A minibinder against an octopus SCP domain-containing protein

The surface we are looking at belongs to an SCP domain-containing protein from Octopus bimaculoides. It consists of a helix rich in aromatic side chains, the long loop that follows it, and the edge of a nearby strand. A helical minibinder of 66 residues covers this patch. The structures are models, and every effect on binding described here is predicted rather than measured.

Here is the target: MCHCSFLIGSLSDTEEYYMVSAHNTLRRRTNKQELKWSPYLSRWANYIIRCDEEYPGPRSAYTNFGKLFTSDRDKDQVLRVGNRKWYRRNCAVYHVVFQWGNEGYDVTRELQTGCRTPSDRDTCNHNTNIMADDIENVGCAALDCLNFKQLTCIYK

And here is the starting binder: KTMLEQLLDIVQERLKTKSQLETFKELVEDELKKANDKDKPTYKEVLKEIDKQIAKKDKSGDDDDN

Predicted structure:
Amino acid sequence: MCHCSFLIGSLSDTEEYYMVSAHNTLRRRTNKQELKWSPYLSRWANYIIRCDEEYPGPRSAYTNFGKLFTSDRDKDQVLRVGNRKWYRRNCAVYHVVFQWGNEGYDVTRELQTGCRTPSDRDTCNHNTNIMADDIENVGCAALDCLNFKQLTCIYK
Amino acid sequence: KTMLEQLLDIVQERLKTKSQLETFKELVEDELKKANDKDKPTYKEVLKEIDKQIAKKDKSGDDDDN
């Protein structure tokens, strides 16, 4: 229910809820103000999301692009969930948000060990955007591509 | 590509229906209201192209007897 194979990138209400919840789980970990879902940013994300190129969000905003690659095993699980208990409700794309938010984070130590210097920024750009102090809103779109799911989130 | 070139590409090549164009027009109008003087020309040009594309859709929709 979380995903349609060639929709234009719209998220269901359930996917929207998990997307906001994932971001706010990460932001609460560092005592940041919670984000609200923005239909405005979601519509912008919908119009820019592509499988082959990254187009900009509004200039006054931050944008994250991410991919969730499905392995044959993962794809088979999703495709073989013919009954309801095999259908993963996780709406897989919000797992990308956790991948972003854990950039440079050592889960065992429960602390940020990377992304502390300019040389780390290429691997941490997504977490930096999620944790920005000057944002109040998030909107996202997802798109099914040949061998991955694309996620675009815009923060303002 | 510049932001202008990317936004024009979206308007010219990705937005296929009048409804999509009108929705994107609203988004760009909102950005224009917030834009600094440096960015205003970009958004104004995008809006002109959106209106051109909407006019094309209106013509196509009326082509039976236009």

All substitutions are in the binder. We compare each mutant with the parent sequence, meaning whichever design leads at that point.

We begin with p.Lys1Met. At the binder's tip, Lys1 forms a salt bridge with the target's Glu53 and a hydrogen bond to its Tyr55. Predicted affinity falls, and the mutant cannot be placed reliably on the target. Methionine has a similar length but no charged amino group, so the loss of those polar links is a likely cause.

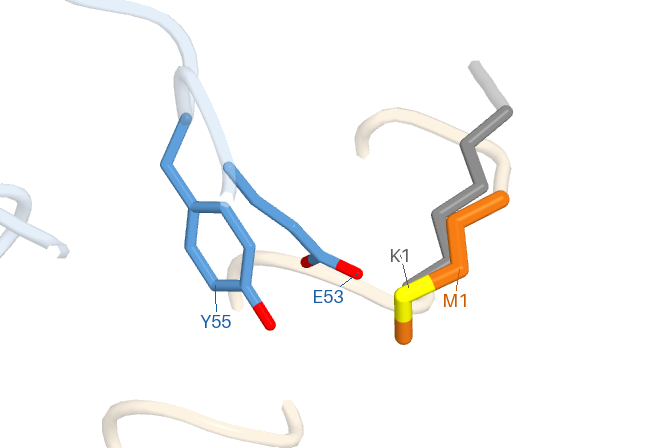
The p.Lys1Met site with target Glu53 and Tyr55; in the close-ups, old side chains are gray, new ones orange and target residues blue. Dashes in these pictures mark polar contacts in a single prediction; the discussion ignores those that don't recur across predictions.

Next comes p.Phe24Trp + p.Leu27Ile, in the second helix. Phe24 rests against the target's Tyr47, while Leu27 lies among its Tyr40, Arg43, Trp44 and Tyr47. This mutant comes out behind in the prediction, with no dependable binding geometry. A larger ring or a branch nearer the backbone might spoil the fit, but we cannot separate the two.

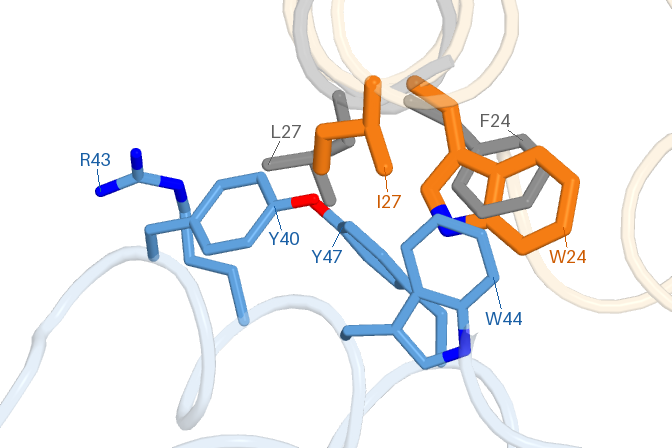
The p.Phe24Trp + p.Leu27Ile sites with target Tyr40, Arg43, Trp44 and Tyr47.

Further along that helix, we try p.Glu31Asn. Glu31 hydrogen-bonds to the target's Tyr40 and nestles against that ring, Trp44 and Pro58. Predicted affinity falls sharply, and the model settles on no clear arrangement. Asparagine is shorter and uncharged, so it may lack both the reach and the chemistry for this spot.

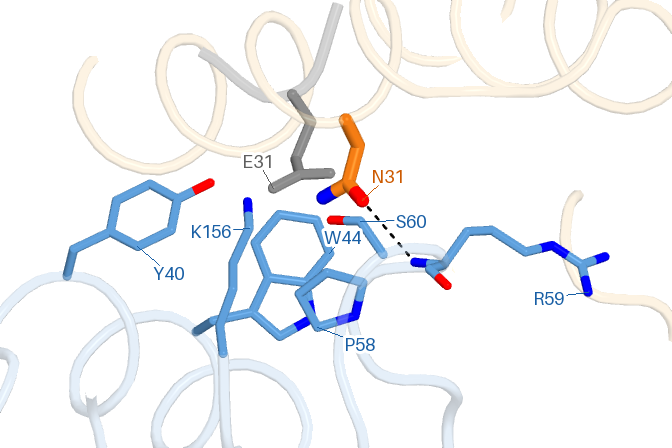
The p.Glu31Asn site with target Tyr40, Trp44, Pro58, Ser60 and Lys156.

In the first helix, p.Ile10Val trims a side chain that touches the target's Ile48 and Tyr55. Predicted affinity rises, and this becomes the parent sequence. Valine keeps both partners, and the binder's Met3 now also reaches target Pro58. Perhaps the smaller hydrophobic group lets the helix settle more comfortably, though the contacts say little about why.

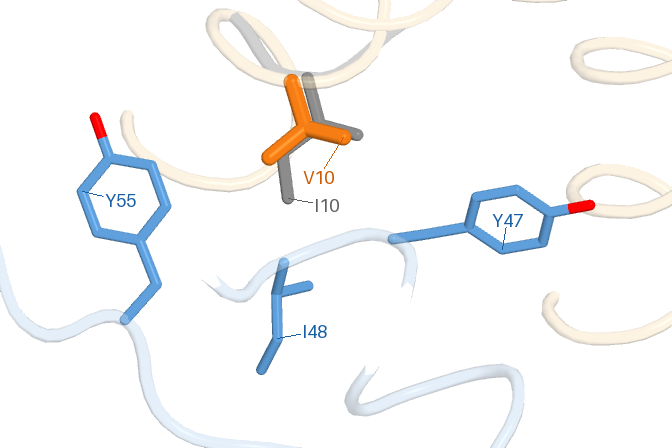
The p.Ile10Val site with target Tyr47, Ile48 and Tyr55.

Now take p.Gln6Glu + p.Glu31Arg. Gln6 leans on the target's Tyr55, and Glu31, in this parent, hydrogen-bonds to target Ser60 as well as Tyr40. The pair comes out far behind in the prediction, and its position on the target is uncertain. Arginine brings bulk and reversed charge to an already sensitive site, which makes it a suspect, although Glu6 may contribute.

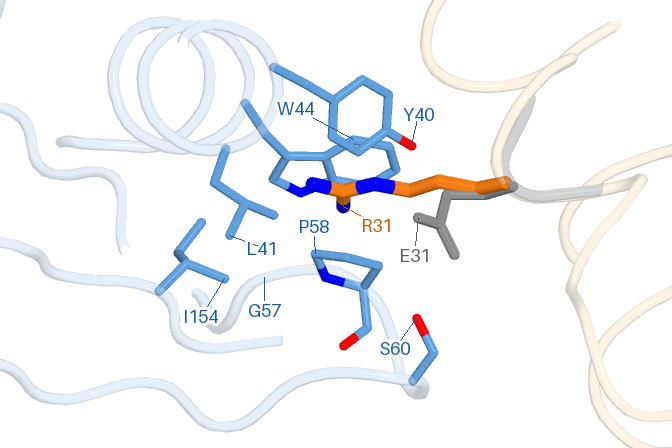
The p.Glu31Arg site, with the mutant laid onto the earlier design's pose, among target Tyr40, Trp44, Pro58 and Ser60.

With p.Phe24Pro, we replace a ring that now contacts both Trp44 and Tyr47 of the target. Predicted affinity falls a long way, and no trustworthy complex emerges. Proline removes the aromatic surface and cannot donate the backbone hydrogen bond a helix needs, so the binder's own fold may suffer too.

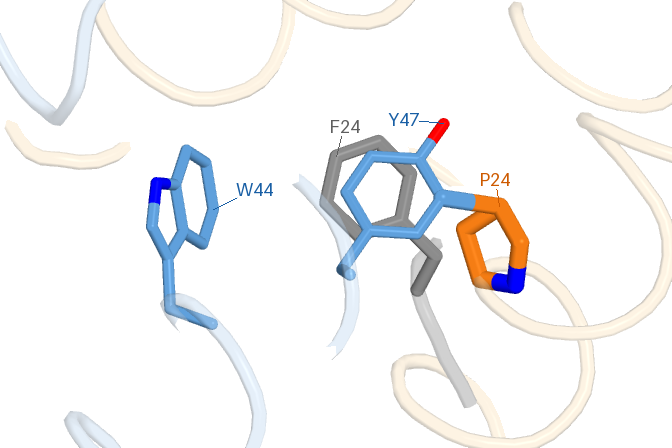
The p.Phe24Pro site with target Trp44 and Tyr47.

Near the start of the first helix, p.Met3Tyr changes a residue lying against the target's Pro58 and Arg59. The mutant comes out ahead in the prediction and takes over as the parent sequence. Tyr3 covers target Pro56, Gly57 and Arg59 and hydrogen-bonds to the Gly57 backbone. A flat ring with a polar tip seems to suit this exposed loop, even though the binder's Asp39 loses its salt bridge to Arg59.

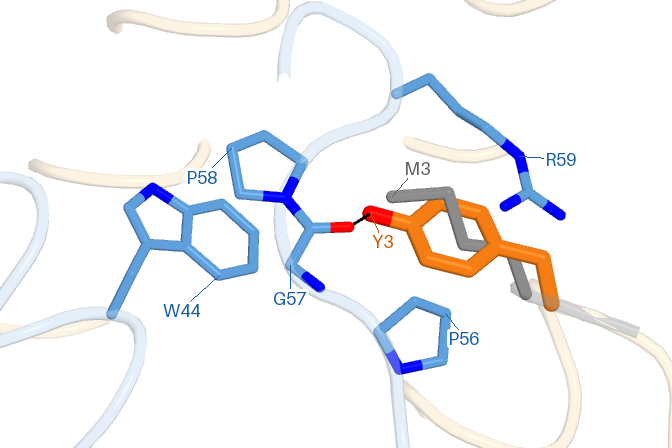
The p.Met3Tyr site with target Pro56, Gly57, Pro58 and Arg59.

One turn along, p.Gln6Asp alters the residue beside the target's Tyr55. Predicted affinity holds about level, so the parent sequence stays. Asp6 touches target Tyr55 and Pro56 but sits near the like charge of Glu53. The binder's Tyr3 gains a hydrogen bond to the target's Arg59 backbone, while its Asp9 loses a salt bridge to target Arg50. Such gains and losses may cancel.

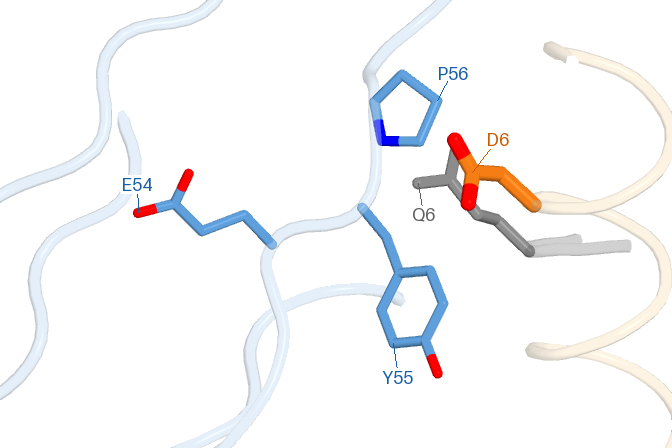
The p.Gln6Asp site with target Glu54, Tyr55 and Pro56.

Back on the second helix, we have p.Thr23Phe + p.Lys34Glu. Thr23 touches the target's Tyr47, and Lys34 sits near another positive charge, the target's Lys156. The prediction is essentially unchanged, and the pair is not kept. Phe23 contacts target Arg43 as well as Tyr47, and Glu34 forms a salt bridge with Lys156. Both look helpful, so the contacts do not explain the tie.

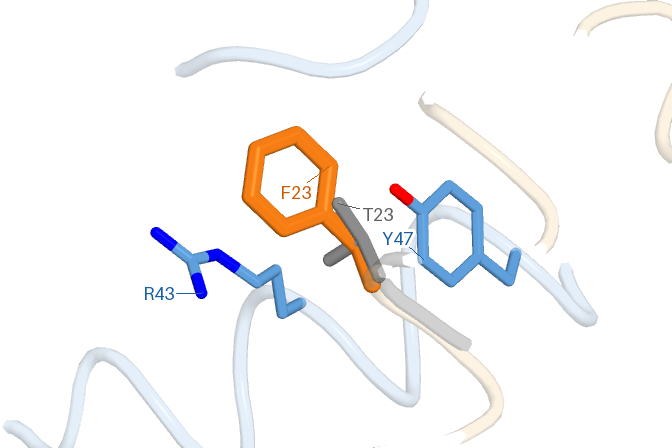
The p.Thr23Phe site with target Arg43 and Tyr47.

The substitution p.Glu31Gln keeps the side chain's shape and removes its charge. In the current parent, Glu31 adds a salt bridge with the target's Lys156 to its earlier contacts. Predicted affinity falls. Gln31 still hydrogen-bonds to target Tyr40 and touches Trp44 and Pro58, but the links to Lys156 and Ser60 are gone. That suggests the carboxylate itself matters.

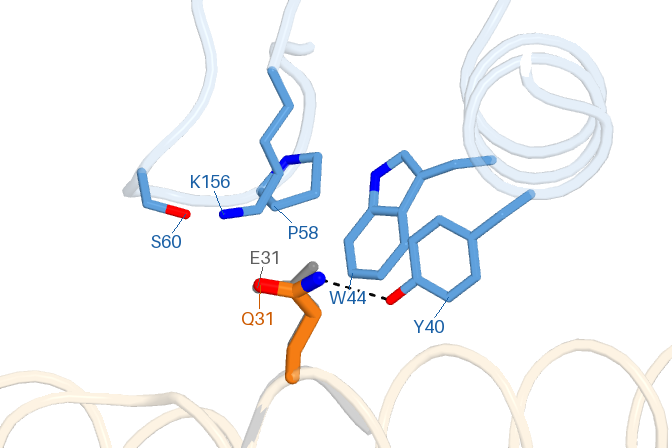
The p.Glu31Gln site with target Tyr40, Trp44, Pro58, Ser60 and Lys156.

Consider p.Leu7His, in the first helix, where leucine only grazes the target's Trp44. This mutant lands far behind in the prediction. His7 hydrogen-bonds to the target's Pro56 backbone and binder Asp39 regains its salt bridge, while binder Tyr3 loses some contact with target Gly57. Those shifts hardly account for so large a drop. Possibly a polar ring is costly here, or leucine supports the binder's own core.

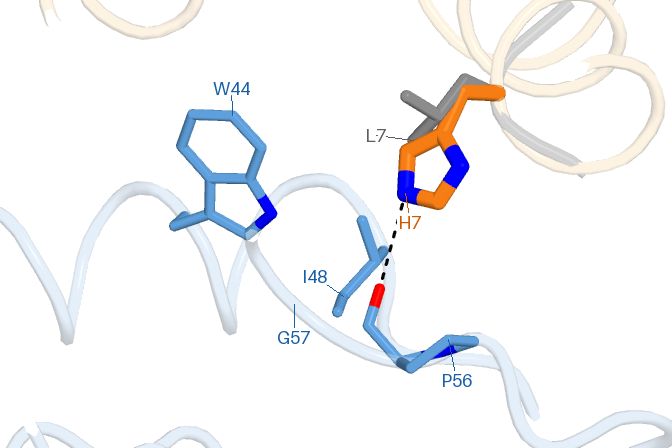
The p.Leu7His site with target Trp44, Ile48, Pro56 and Gly57.

In p.Val10Thr + p.Glu31Gln, we change the valine against the target's Ile48 and Tyr55 together with the glutamate paired to its Lys156. Predicted affinity falls. Thr10 trades its partners for contact with target Tyr47 and a hydrogen bond to Arg50. Gln31 keeps the Ser60 hydrogen bond this time but again lacks the salt bridge. Since Gln31 is unfavorable alone, threonine's own effect remains unclear.

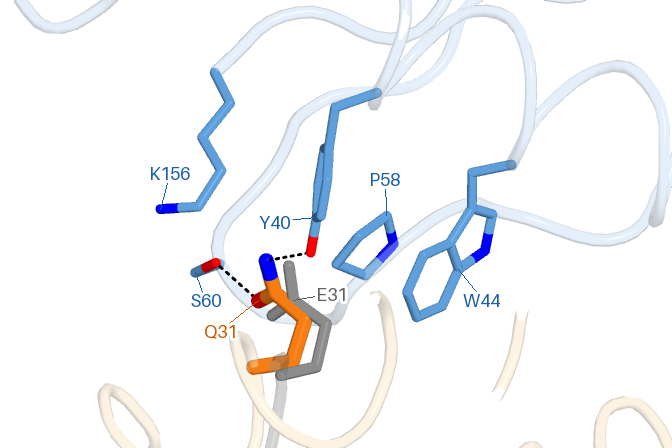
The p.Glu31Gln site in the double mutant, with target Tyr40, Trp44, Pro58, Ser60 and Lys156.

Then comes p.Gln6Asn + p.Glu31Met, shortening the neighbor of the target's Tyr55 and replacing the acid that bonds to its Tyr40, Ser60 and Lys156. Predicted affinity falls steeply, and the docking is too uncertain to read contacts from. Methionine's lack of a carboxylate is a plausible cause, but this pair cannot establish that.

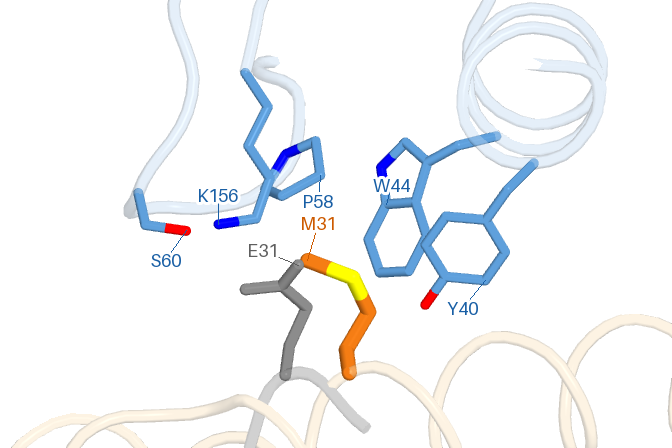
The p.Glu31Met site in the double mutant, with target Tyr40, Trp44, Pro58, Ser60 and Lys156.

We now make p.Glu31Met alone, removing the same polar links while leaving Gln6 in place. It too comes out far behind in the prediction, so this substitution is enough for a large loss. Met31 fits against the target's Tyr40, Trp44, Pro58 and Lys156, but without the hydrogen bonds or salt bridge. Filling the space is apparently insufficient: glutamate offers length, hydrogen bonding and negative charge together, and each replacement lacks at least one.

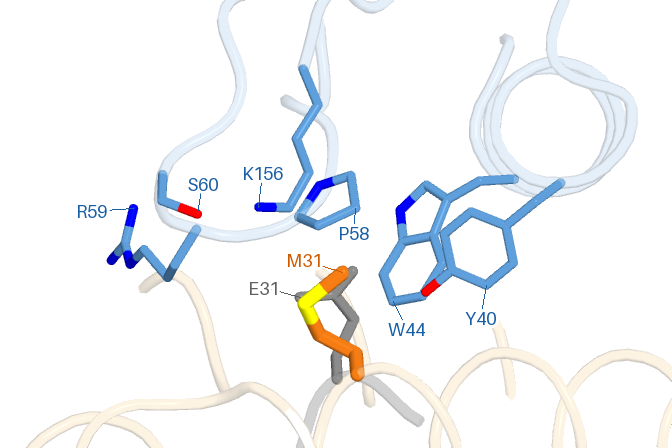
The p.Glu31Met site with target Tyr40, Trp44, Pro58, Ser60 and Lys156.

With p.Gln20Tyr + p.Leu27Ile, we change two second-helix residues that touch the target's Tyr47; Leu27 also meets its Tyr40, Arg43 and Trp44. Predicted affinity falls. Tyr20 only brushes Tyr47, while Ile27 loses that ring and the backbone hydrogen bond to Tyr40. Both mutants carrying Ile27 fare worse, hinting that leucine's shape fits better, though neither isolates it.

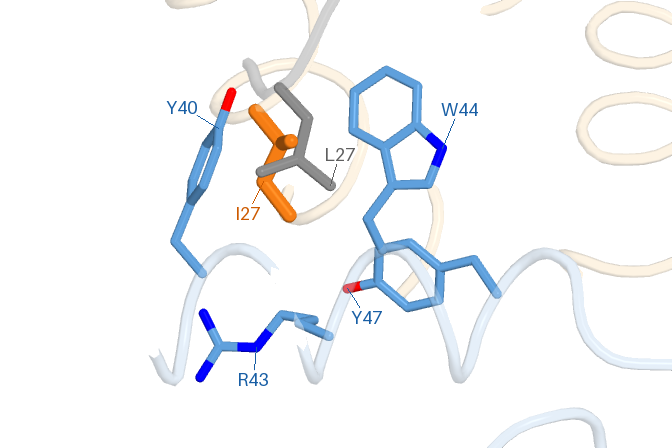
The p.Leu27Ile site with target Tyr40, Arg43, Trp44 and Tyr47.

On the first helix we try p.Asp9Arg + p.Val10Ser. Asp9 pairs with the target's Arg50 and hydrogen-bonds to its Tyr55, while Val10 touches its Ile48 and Tyr55. The mutant comes out behind in the prediction. Arg9 forms salt bridges with target Asp52 and Glu53 but crowds the like-charged Arg50. Ser10 hydrogen-bonds to Arg50 and the Ile48 backbone. Both abandon Tyr55, and the new polar links may not repay that loss.

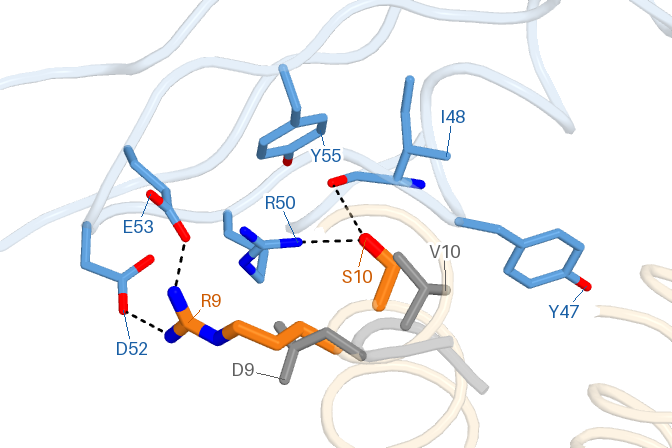
The p.Asp9Arg + p.Val10Ser sites with target Ile48, Arg50, Asp52, Glu53 and Tyr55.

Now we combine p.Gln6Lys + p.Lys34Glu. Gln6 rests on the target's Tyr55, and Lys34 faces its similarly charged Lys156. Predicted affinity rises, and both substitutions enter the parent sequence. Lys6 keeps the Tyr55 contact and hydrogen-bonds to the target's Glu54 backbone, while Glu34 turns a repulsion into a salt bridge. Each plausibly suits its local charges. Glu34 brought no net gain alongside Phe23, but neither substitution is tested alone, so the credit stays with the pair.

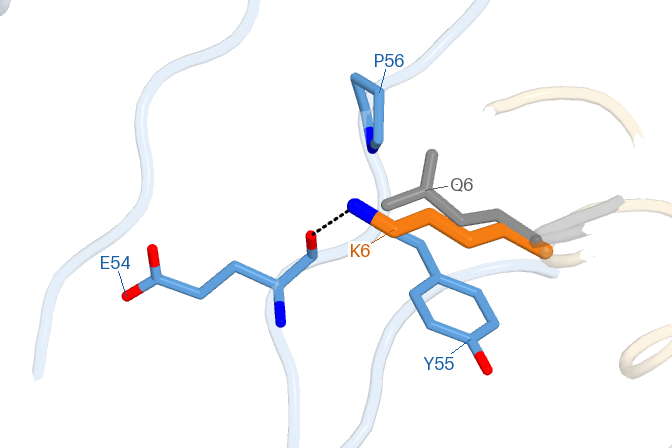
The p.Gln6Lys site with target Glu54, Tyr55 and Pro56.

With p.Tyr3Lys, we replace the ring that lies on the target's Pro56 and Arg59 and hydrogen-bonds to its Gly57 backbone. Predicted affinity falls heavily, and the parent sequence stands. Lys3 retains only the Pro56 contact, and the binder's Lys1 loses its salt bridge with target Glu53. Lysine probably covers this loop poorly and, unlike methionine or tyrosine, brings a positive charge toward Arg59.

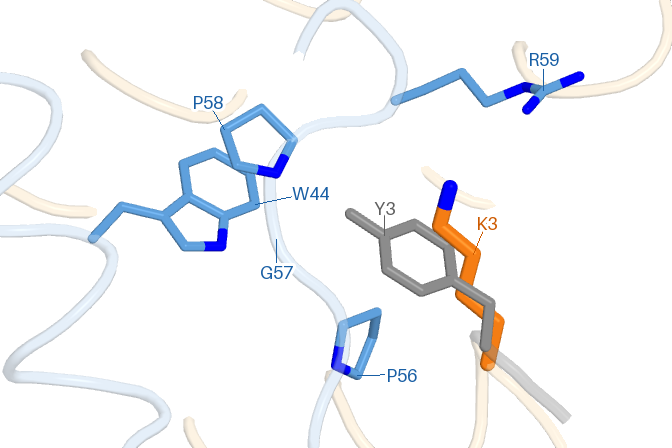
The p.Tyr3Lys site with target Pro56, Gly57, Pro58 and Arg59.

The best design overall therefore carries p.Met3Tyr + p.Gln6Lys + p.Ile10Val + p.Lys34Glu. It comes out far ahead of the starting binder in the prediction, with a confidently modelled interface.

Its sequence is: KTYLEKLLDVVQERLKTKSQLETFKELVEDELKEANDKDKPTYKEVLKEIDKQIAKKDKSGDDDDN

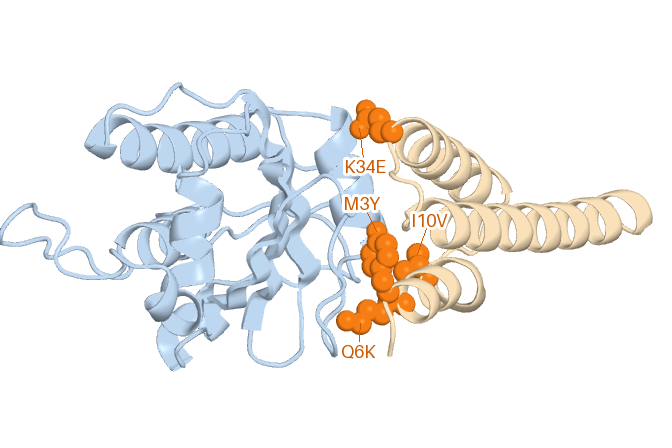
The whole final complex, with the target pale blue, the binder pale orange and the side chains that differ from the start as orange spheres.

So what does this target want? Along its aromatic helix, the predictions favor a hydrophobic face, with the binder's Phe24 and Leu27 against target Trp44 and Tyr47. Beside them they strongly favor glutamate at binder position 31, reaching target Tyr40, Ser60 and Lys156. A second glutamate at position 34 complements that lysine, though its support comes only from a paired change.

Along the target's loop, the predictions favor tyrosine at binder position 3, over Pro56 to Arg59, and a small hydrophobic valine at position 10, against Tyr55. The preferred charges match their surroundings: binder Lys1 and, less certainly, Lys6 near the target's acidic Glu53 and Glu54, and binder Asp9 opposite its Arg50.

The predictions argue against losing the acid at binder position 31 or the charge at position 1, and against lysine at 3, histidine at 7 or proline at 24. More tentatively, they discourage isoleucine at 27 and polar residues at 10. They favor keeping the aromatic surfaces covered and the charges paired, and an extra hydrogen bond is no guarantee of better predicted affinity.